Mutations in a minibinder against the transposon Tn10 TetC protein

The target is the bacterial transposon Tn10 TetC protein: MENKNHQQENFKSTYQSLVNSARILFVEKGYQAVSIDEISGKALVTKGAFYHHFKNKKQLLSACYKQQLIMIDAYITTKTDLTNGWSALESIFEHYLDYIIDNNKNLIPIQEVMPIIGWNELEKISLEYITGKVNAIVSKLIQENQLKAYDSDVLKNLLNGWFMHIAIHAKNLKELADKKGQFIAIYRGFLLSLKDK

The starting minibinder is: MDPLEKKELKELLKIAKKILKKYGVKGVTDNQAKALIILVALAVQFGNDDAAKQAEKIFGKKIVKALKKEVKKVVKRVEKEEEED

The predicted pose of the binder on its target:
């Protein structure tokens, strides 16, 4: 039965349908195998409506990956008390690792995204979410003199490198799950080595 | 960007805190409540059922169901006000 809302969808509703439909298809079939016709069909909109919102499939992939990062960031934030910077750094990585291990099959792999949108765009999107949170916590701990006097960009880059390693190796789910305890223990030892007391 | 605007998030933060209090959930910071709202908004606005399932694992189905109803109300009310300008 036809849905009356589909015949009267506004600009915002069409955008949302396209992003959700593409996200599901990209996860299920991979970016290259998904056509604009298939996305538009799943979203119950015309191909013309697609082009009204997105120049191409690449631009839509970027929107889908941004939504994925929004979801990951929100999940981690619901489980993290950001008022204690040190414990937040510890728990953010653990919750990120848990999320990746538990939700791998519902994620668009970074290896698929990066060659299409590029590292600069990927980094820009990441800074709005998890990377930005880590950076803000590091800045606060530096301001509070809780970290050894290393360059702040070096600290931020190395800390975010832990998250990037997990993202890159998300396909190796069994290894991540089997060695989760070692990743967490070594990460915590790394953080302890940075502590200025 | 697209799930919620700042004014929607502000209003929903007040509502989410009332829902959390009603169901006896304590110790939730404003940032945690906003993150819960974002997960629920992804489900409501984009049809992202995985986001709803994650929120339910942390806060329970009753809280998420109640918040879904409020997200729908706030978003639809704001959209109607903008269309009638």

Every structure and every verdict on binding here is a computed prediction, with nothing measured.

The first candidate mutates binder Gln45 to Phe and is expected to reduce affinity sharply relative to its parent, the starting design. Gln45, on helix 2, only grazes the target's Lys12 and Gln16, and with Phe the binder cannot be placed reliably. A hydrophobic ring may suit these polar neighbors poorly, though such marginal contacts explain little.

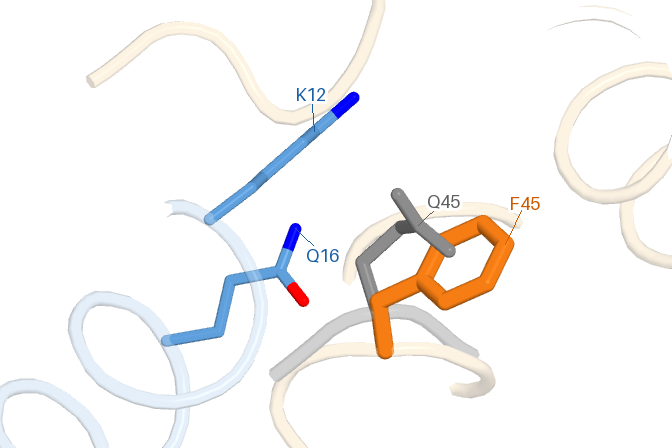
Binder Gln45 to Phe, with the old side chain in gray, the new one in orange, and target Lys12 and Gln16 in blue. Throughout, dashed lines are the polar contacts of just the one model drawn; only those that persist from model to model count as bonds in the text.

Changing the adjacent binder residue, Phe46 to Gln, is predicted to be very harmful. In the parent, the ring rests against target Tyr15, Gln16, Val19 and Gln67, while its backbone hydrogen-bonds to Asn20. The candidate has no dependable binding geometry, which suggests that a flexible amide cannot replace this broad aromatic surface.

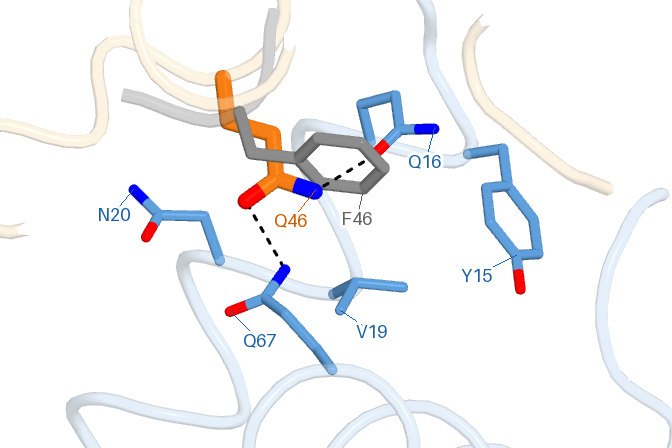
Binder Phe46 to Gln among target Tyr15, Gln16, Val19, Asn20 and Gln67.

On binder helix 3, Ala51 to Lys is computed to be highly unfavorable. The alanine methyl sits against target Met71, and no convincing complex emerges once it is replaced. A long, charged side chain probably lacks room on this hydrophobic patch.

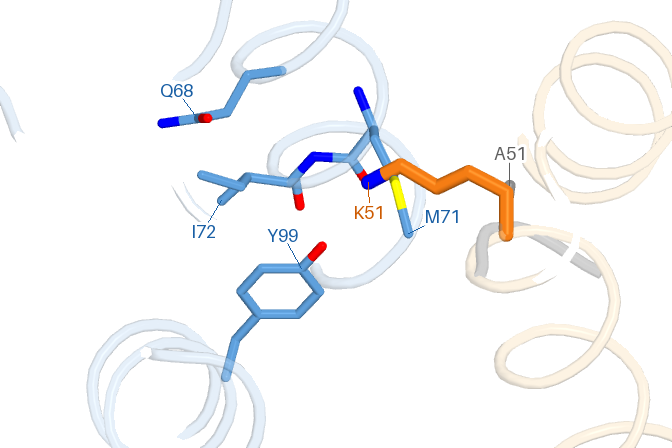
Binder Ala51 to Lys, overlaid on the parent's pose, near target Gln68, Met71, Ile72 and Tyr99.

The next candidate combines Asp2 to Phe, Ala35 to Met, Ile38 to Leu and Glu83 to Leu in the binder, and is predicted to be strongly deleterious. In the parent, Ala35 nestles against target Ala74, Thr77 and Thr78, Ile38 also meets Ala74, and Asp2 and Glu83 make no lasting contact. The candidate's placement is uncertain. Methionine may crowd a close approach between helices, but no single mutation can be blamed.

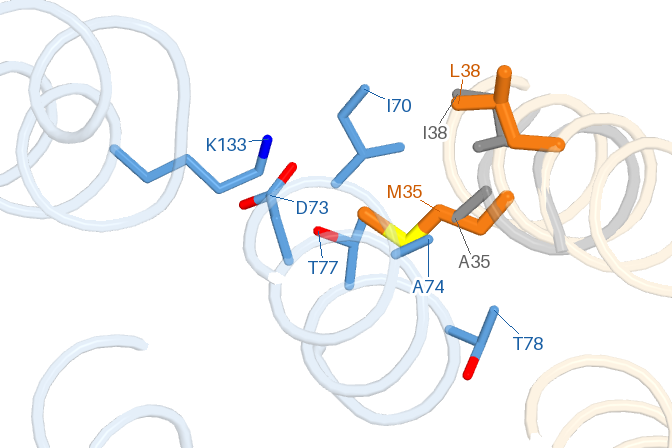
Binder Ala35 to Met and Ile38 to Leu, overlaid on the parent's pose, near target Ile70, Ala74, Thr77 and Thr78.

Binder Asp2 to Lys, made alone, is expected to reduce affinity greatly. This loop residue has no persistent target contact in the parent, yet the mutation leaves the complex poorly defined. Reversing the charge near target Lys12 could be repulsive, but the contacts do not account for the result.

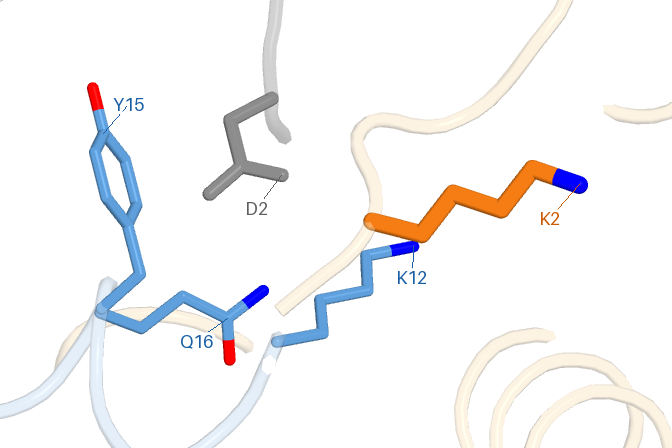
Binder Asp2 to Lys, overlaid on the parent's pose, with target Lys12, Tyr15 and Gln16.

Asp50 to Phe, on binder helix 3, is predicted to be beneficial. Aspartate forms a salt bridge with target Arg23, whereas phenylalanine lies against target Met71, Asn103 and Asn106. The neighboring binder loop also gains hydrogen bonds, from the Gly47 backbone to target Asn20 and from Asn48 to Arg23. The added packing and loop bonds appear to outweigh the lost charge pair. This candidate becomes the parent.

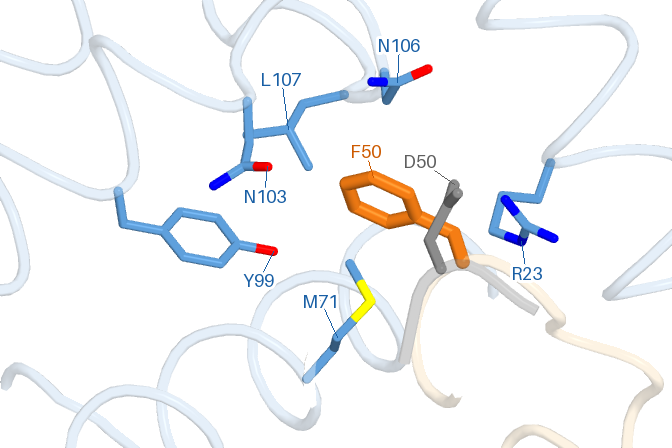
Binder Asp50 to Phe with target Arg23, Met71, Asn103 and Asn106.

On binder helix 4, Glu79 to Asn is predicted to be neutral. Neither side chain engages the target consistently, which is probably why the swap matters so little. Elsewhere, binder Met1 picks up contact with target Ile70, and binder Asn48 stops packing against target Arg23. The mutation is not carried forward.

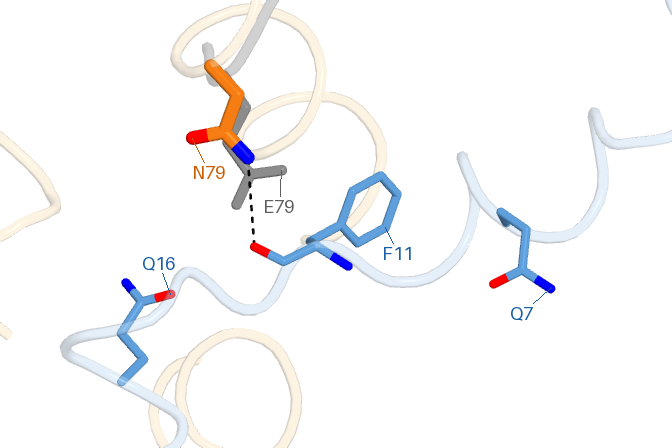
Binder Glu79 to Asn with target Gln7, Phe11 and Gln16.

Together, binder Met1 to Leu, Gln32 to Ser, Phe46 to Ser and Gln54 to Trp are computed to be very unfavorable. In the parent, Met1 touches target Tyr15, Gln32 lies against target Thr78 and hydrogen-bonds to its backbone, and Gln54 meets target Tyr75 and Tyr99. The candidate yields no trustworthy arrangement. Losing the Phe46 ring is a plausible cause, given the glutamine result, although the other mutations may contribute.

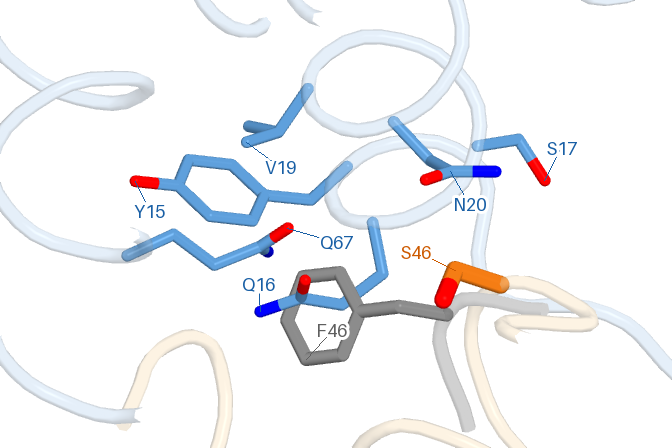
Binder Phe46 to Ser with target Tyr15, Gln16, Val19, Asn20 and Gln67.

Binder Phe50 to Thr is expected to reduce affinity substantially. Threonine still reaches target Met71 but not Asn103 or Asn106. The hydrogen bonds that arrived with Phe50 disappear, and binder Leu39 loses contact with Met71 while binder Asn48 gains it. A small side chain apparently cannot span this patch or support the adjoining loop as the ring does.

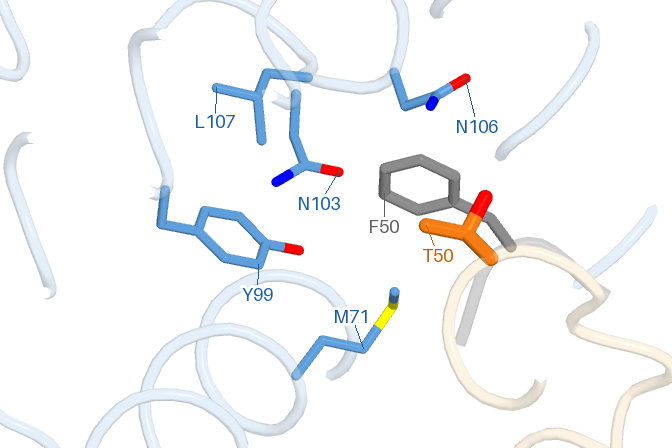
Binder Phe50 to Thr with target Met71, Tyr99, Asn103 and Asn106.

Farther along binder helix 3, Ile58 to Tyr is predicted to be markedly harmful. Isoleucine contacts target Tyr75 and Lys79, and tyrosine keeps only Tyr75. Packing is also lost along helix 2, where binder Ala35, Ile38 and Phe46 part from target Thr78, Ala74 and Gln67, respectively. The bulkier side chain may lever the binder out of position.

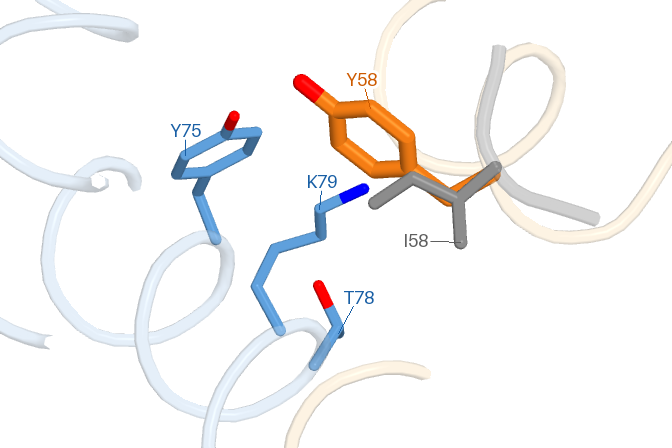
Binder Ile58 to Tyr beside target Tyr75, Thr78 and Lys79.

In the loop between binder helices 2 and 3, Asn48 to Glu is computed to be strongly unfavorable. Asparagine hydrogen-bonds to target Arg23 and Gln67. Glutamate keeps the Gln67 bond, forms a salt bridge with Arg23 and touches Met71. However, binder Gly47 loses its bond to target Asn20, binder Leu39 leaves Met71, and binder Phe50 trades target Asn106 for Tyr99. The new charge pair seems to come at the expense of the surrounding fit.

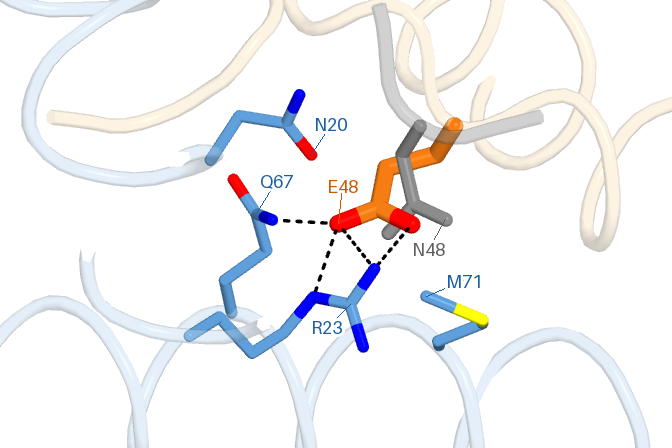
Binder Asn48 to Glu with target Asn20, Arg23, Gln67 and Met71.

Binder Ile58 to Val is expected to enhance affinity. Valine meets target Tyr75 and Lys79 just as isoleucine does, so the contacts alone do not explain the gain. Taken with the tyrosine result, it suggests a tight site where a compact branched side chain fits more comfortably. Val58 joins Phe50 in the new parent.

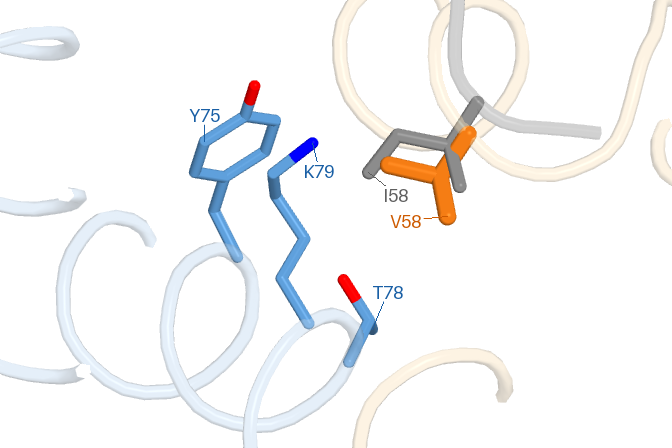
Binder Ile58 to Val beside target Tyr75, Thr78 and Lys79.

A candidate carrying binder Gln45 to Phe, Gly47 to Asp, Phe50 to Asp and Glu70 to Lys is predicted to be highly deleterious. Position 45 stays at the fringe of the interface, and position 70 has no stable contact. Asp47 replaces glycine's backbone bond to target Asn20 with a salt bridge to target Lys12. Asp50 regains target Arg23 and still touches Met71 and Asn106, but not Asn103, while binder Asn48 loses its packing on Arg23. Added salt bridges again fail to compensate, though the loss cannot be assigned to one mutation.

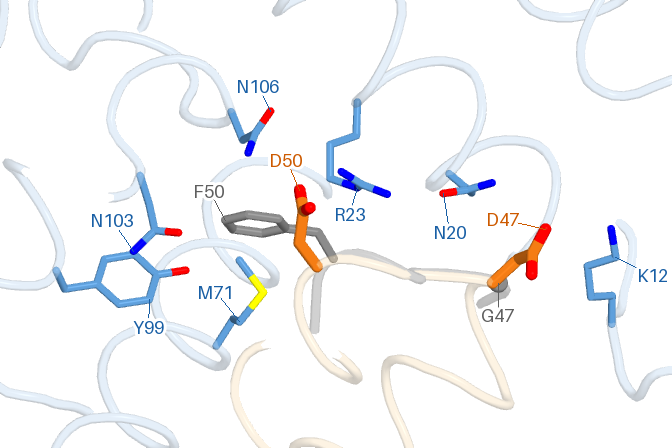
Binder Phe50 to Asp and Gly47 to Asp with target Lys12, Asn20, Arg23, Met71, Asn103 and Asn106.

The combination of binder Met1 to Ser, Pro3 to Val, Gln54 to His and Glu83 to Ala is predicted to be helpful. Ser1 gives up methionine's contacts with target Phe11 and Tyr15, while Val3 reaches target Ile70 where proline had no regular partner. His54 retains glutamine's packing against target Tyr75 and Tyr99, adds Met71 and hydrogen-bonds to Tyr99. Ala83 drops only a faint contact with target Asn10. A polar ring suits a site lined with tyrosines, so His54 may well contribute, as may Val3, but neither is tested alone. All four mutations pass into the parent.

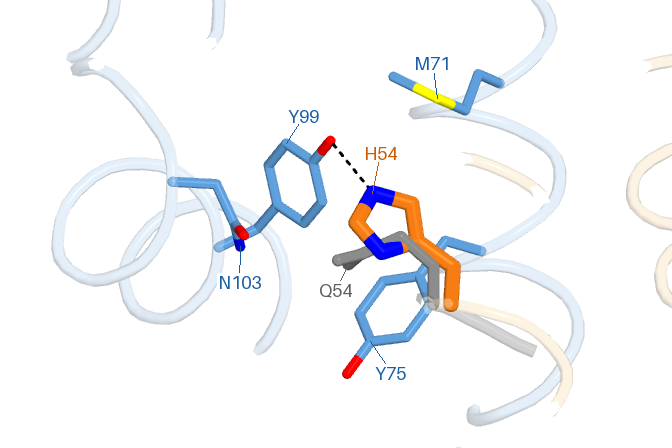
Binder Gln54 to His among target Met71, Tyr75, Tyr99 and Asn103.

Binder Phe46 to Leu is expected to reduce affinity severely. The parent's ring still covers target Tyr15, Gln16, Val19 and Gln67, whereas the leucine candidate has no well-defined bound position. Hydrophobicity alone seems insufficient here without phenylalanine's size and flat shape.

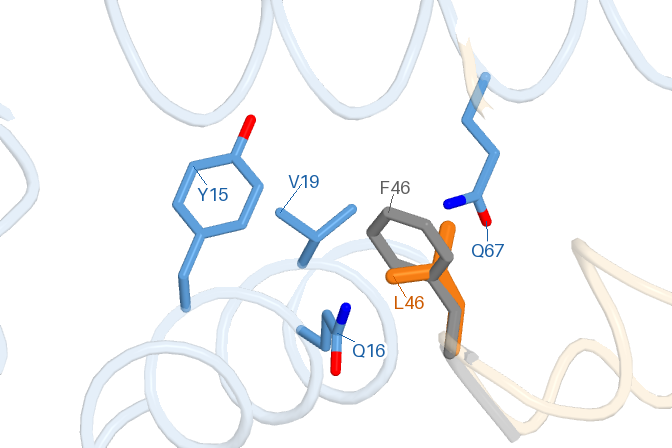
Binder Phe46 to Leu, overlaid on the parent's pose, with target Tyr15, Gln16, Val19 and Gln67.

At the same binder position, Phe46 to His is computed to be very unfavorable. Histidine keeps the packing against target Gln16 and Gln67 and the backbone bond to Asn20, and adds a hydrogen bond to Gln67. It loses target Tyr15 and Val19, however, and binder Gly47 no longer bonds to Asn20. The smaller, more polar ring appears to preserve the placement while giving up important hydrophobic contact. The parent is retained.

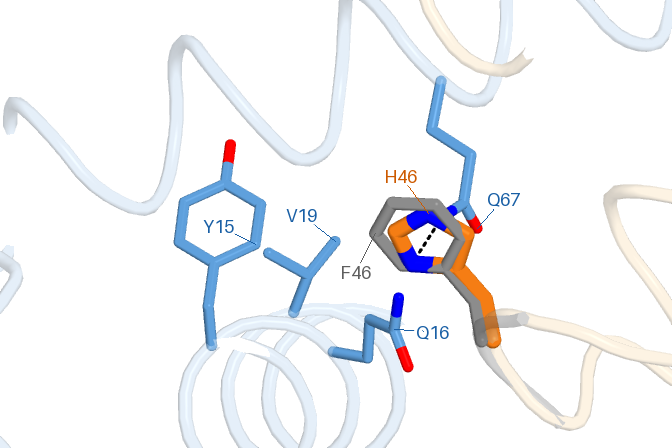
Binder Phe46 to His with target Tyr15, Gln16, Val19 and Gln67.

The best design overall carries Met1 to Ser, Pro3 to Val, Asp50 to Phe, Gln54 to His, Ile58 to Val and Glu83 to Ala. Together these are expected to enhance affinity greatly over the starting design, and the interface is modeled with confidence.

Its sequence is: SDVLEKKELKELLKIAKKILKKYGVKGVTDNQAKALIILVALAVQFGNDFAAKHAEKVFGKKIVKALKKEVKKVVKRVEKEEAED

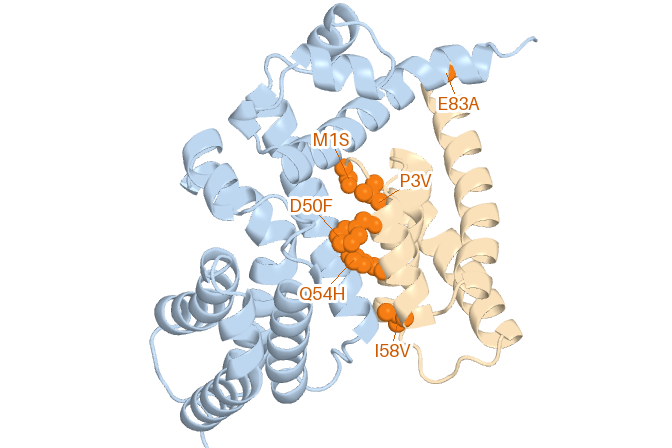
The whole final complex, with the target in pale blue, the binder in pale orange and the side chains that differ from the start as orange spheres.

Against TetC, the predictions favor a close, largely hydrophobic fit along binder helices 2 and 3. Position 46 calls for phenylalanine against target Tyr15 and Val19, since Gln, Leu and His are each predicted to be very harmful. Position 50 favors Phe over Asp or Thr for spanning target Met71, Asn103 and Asn106. In the loop between them, Gly47 and Asn48 supply hydrogen bonds to target Asn20 and Gln67. Compact side chains are preferred at binder Ala51, facing target Met71, and Val58, facing target Tyr75 and Lys79.

Binder His54 at target Tyr99 and binder Val3 at target Ile70 are favored only as part of a group. Binder Ala35, Ile38, Leu39, Leu42 and Phe59 provide nonpolar packing along the target helix from Gln67 to Thr78, with binder Gln32 bonding to the backbone at its end, although none of these is varied alone. The predictions argue against bulk at binder positions 51 and 58, lysine at position 2, phenylalanine at position 45, and salt bridges gained at the cost of existing packing and backbone hydrogen bonds.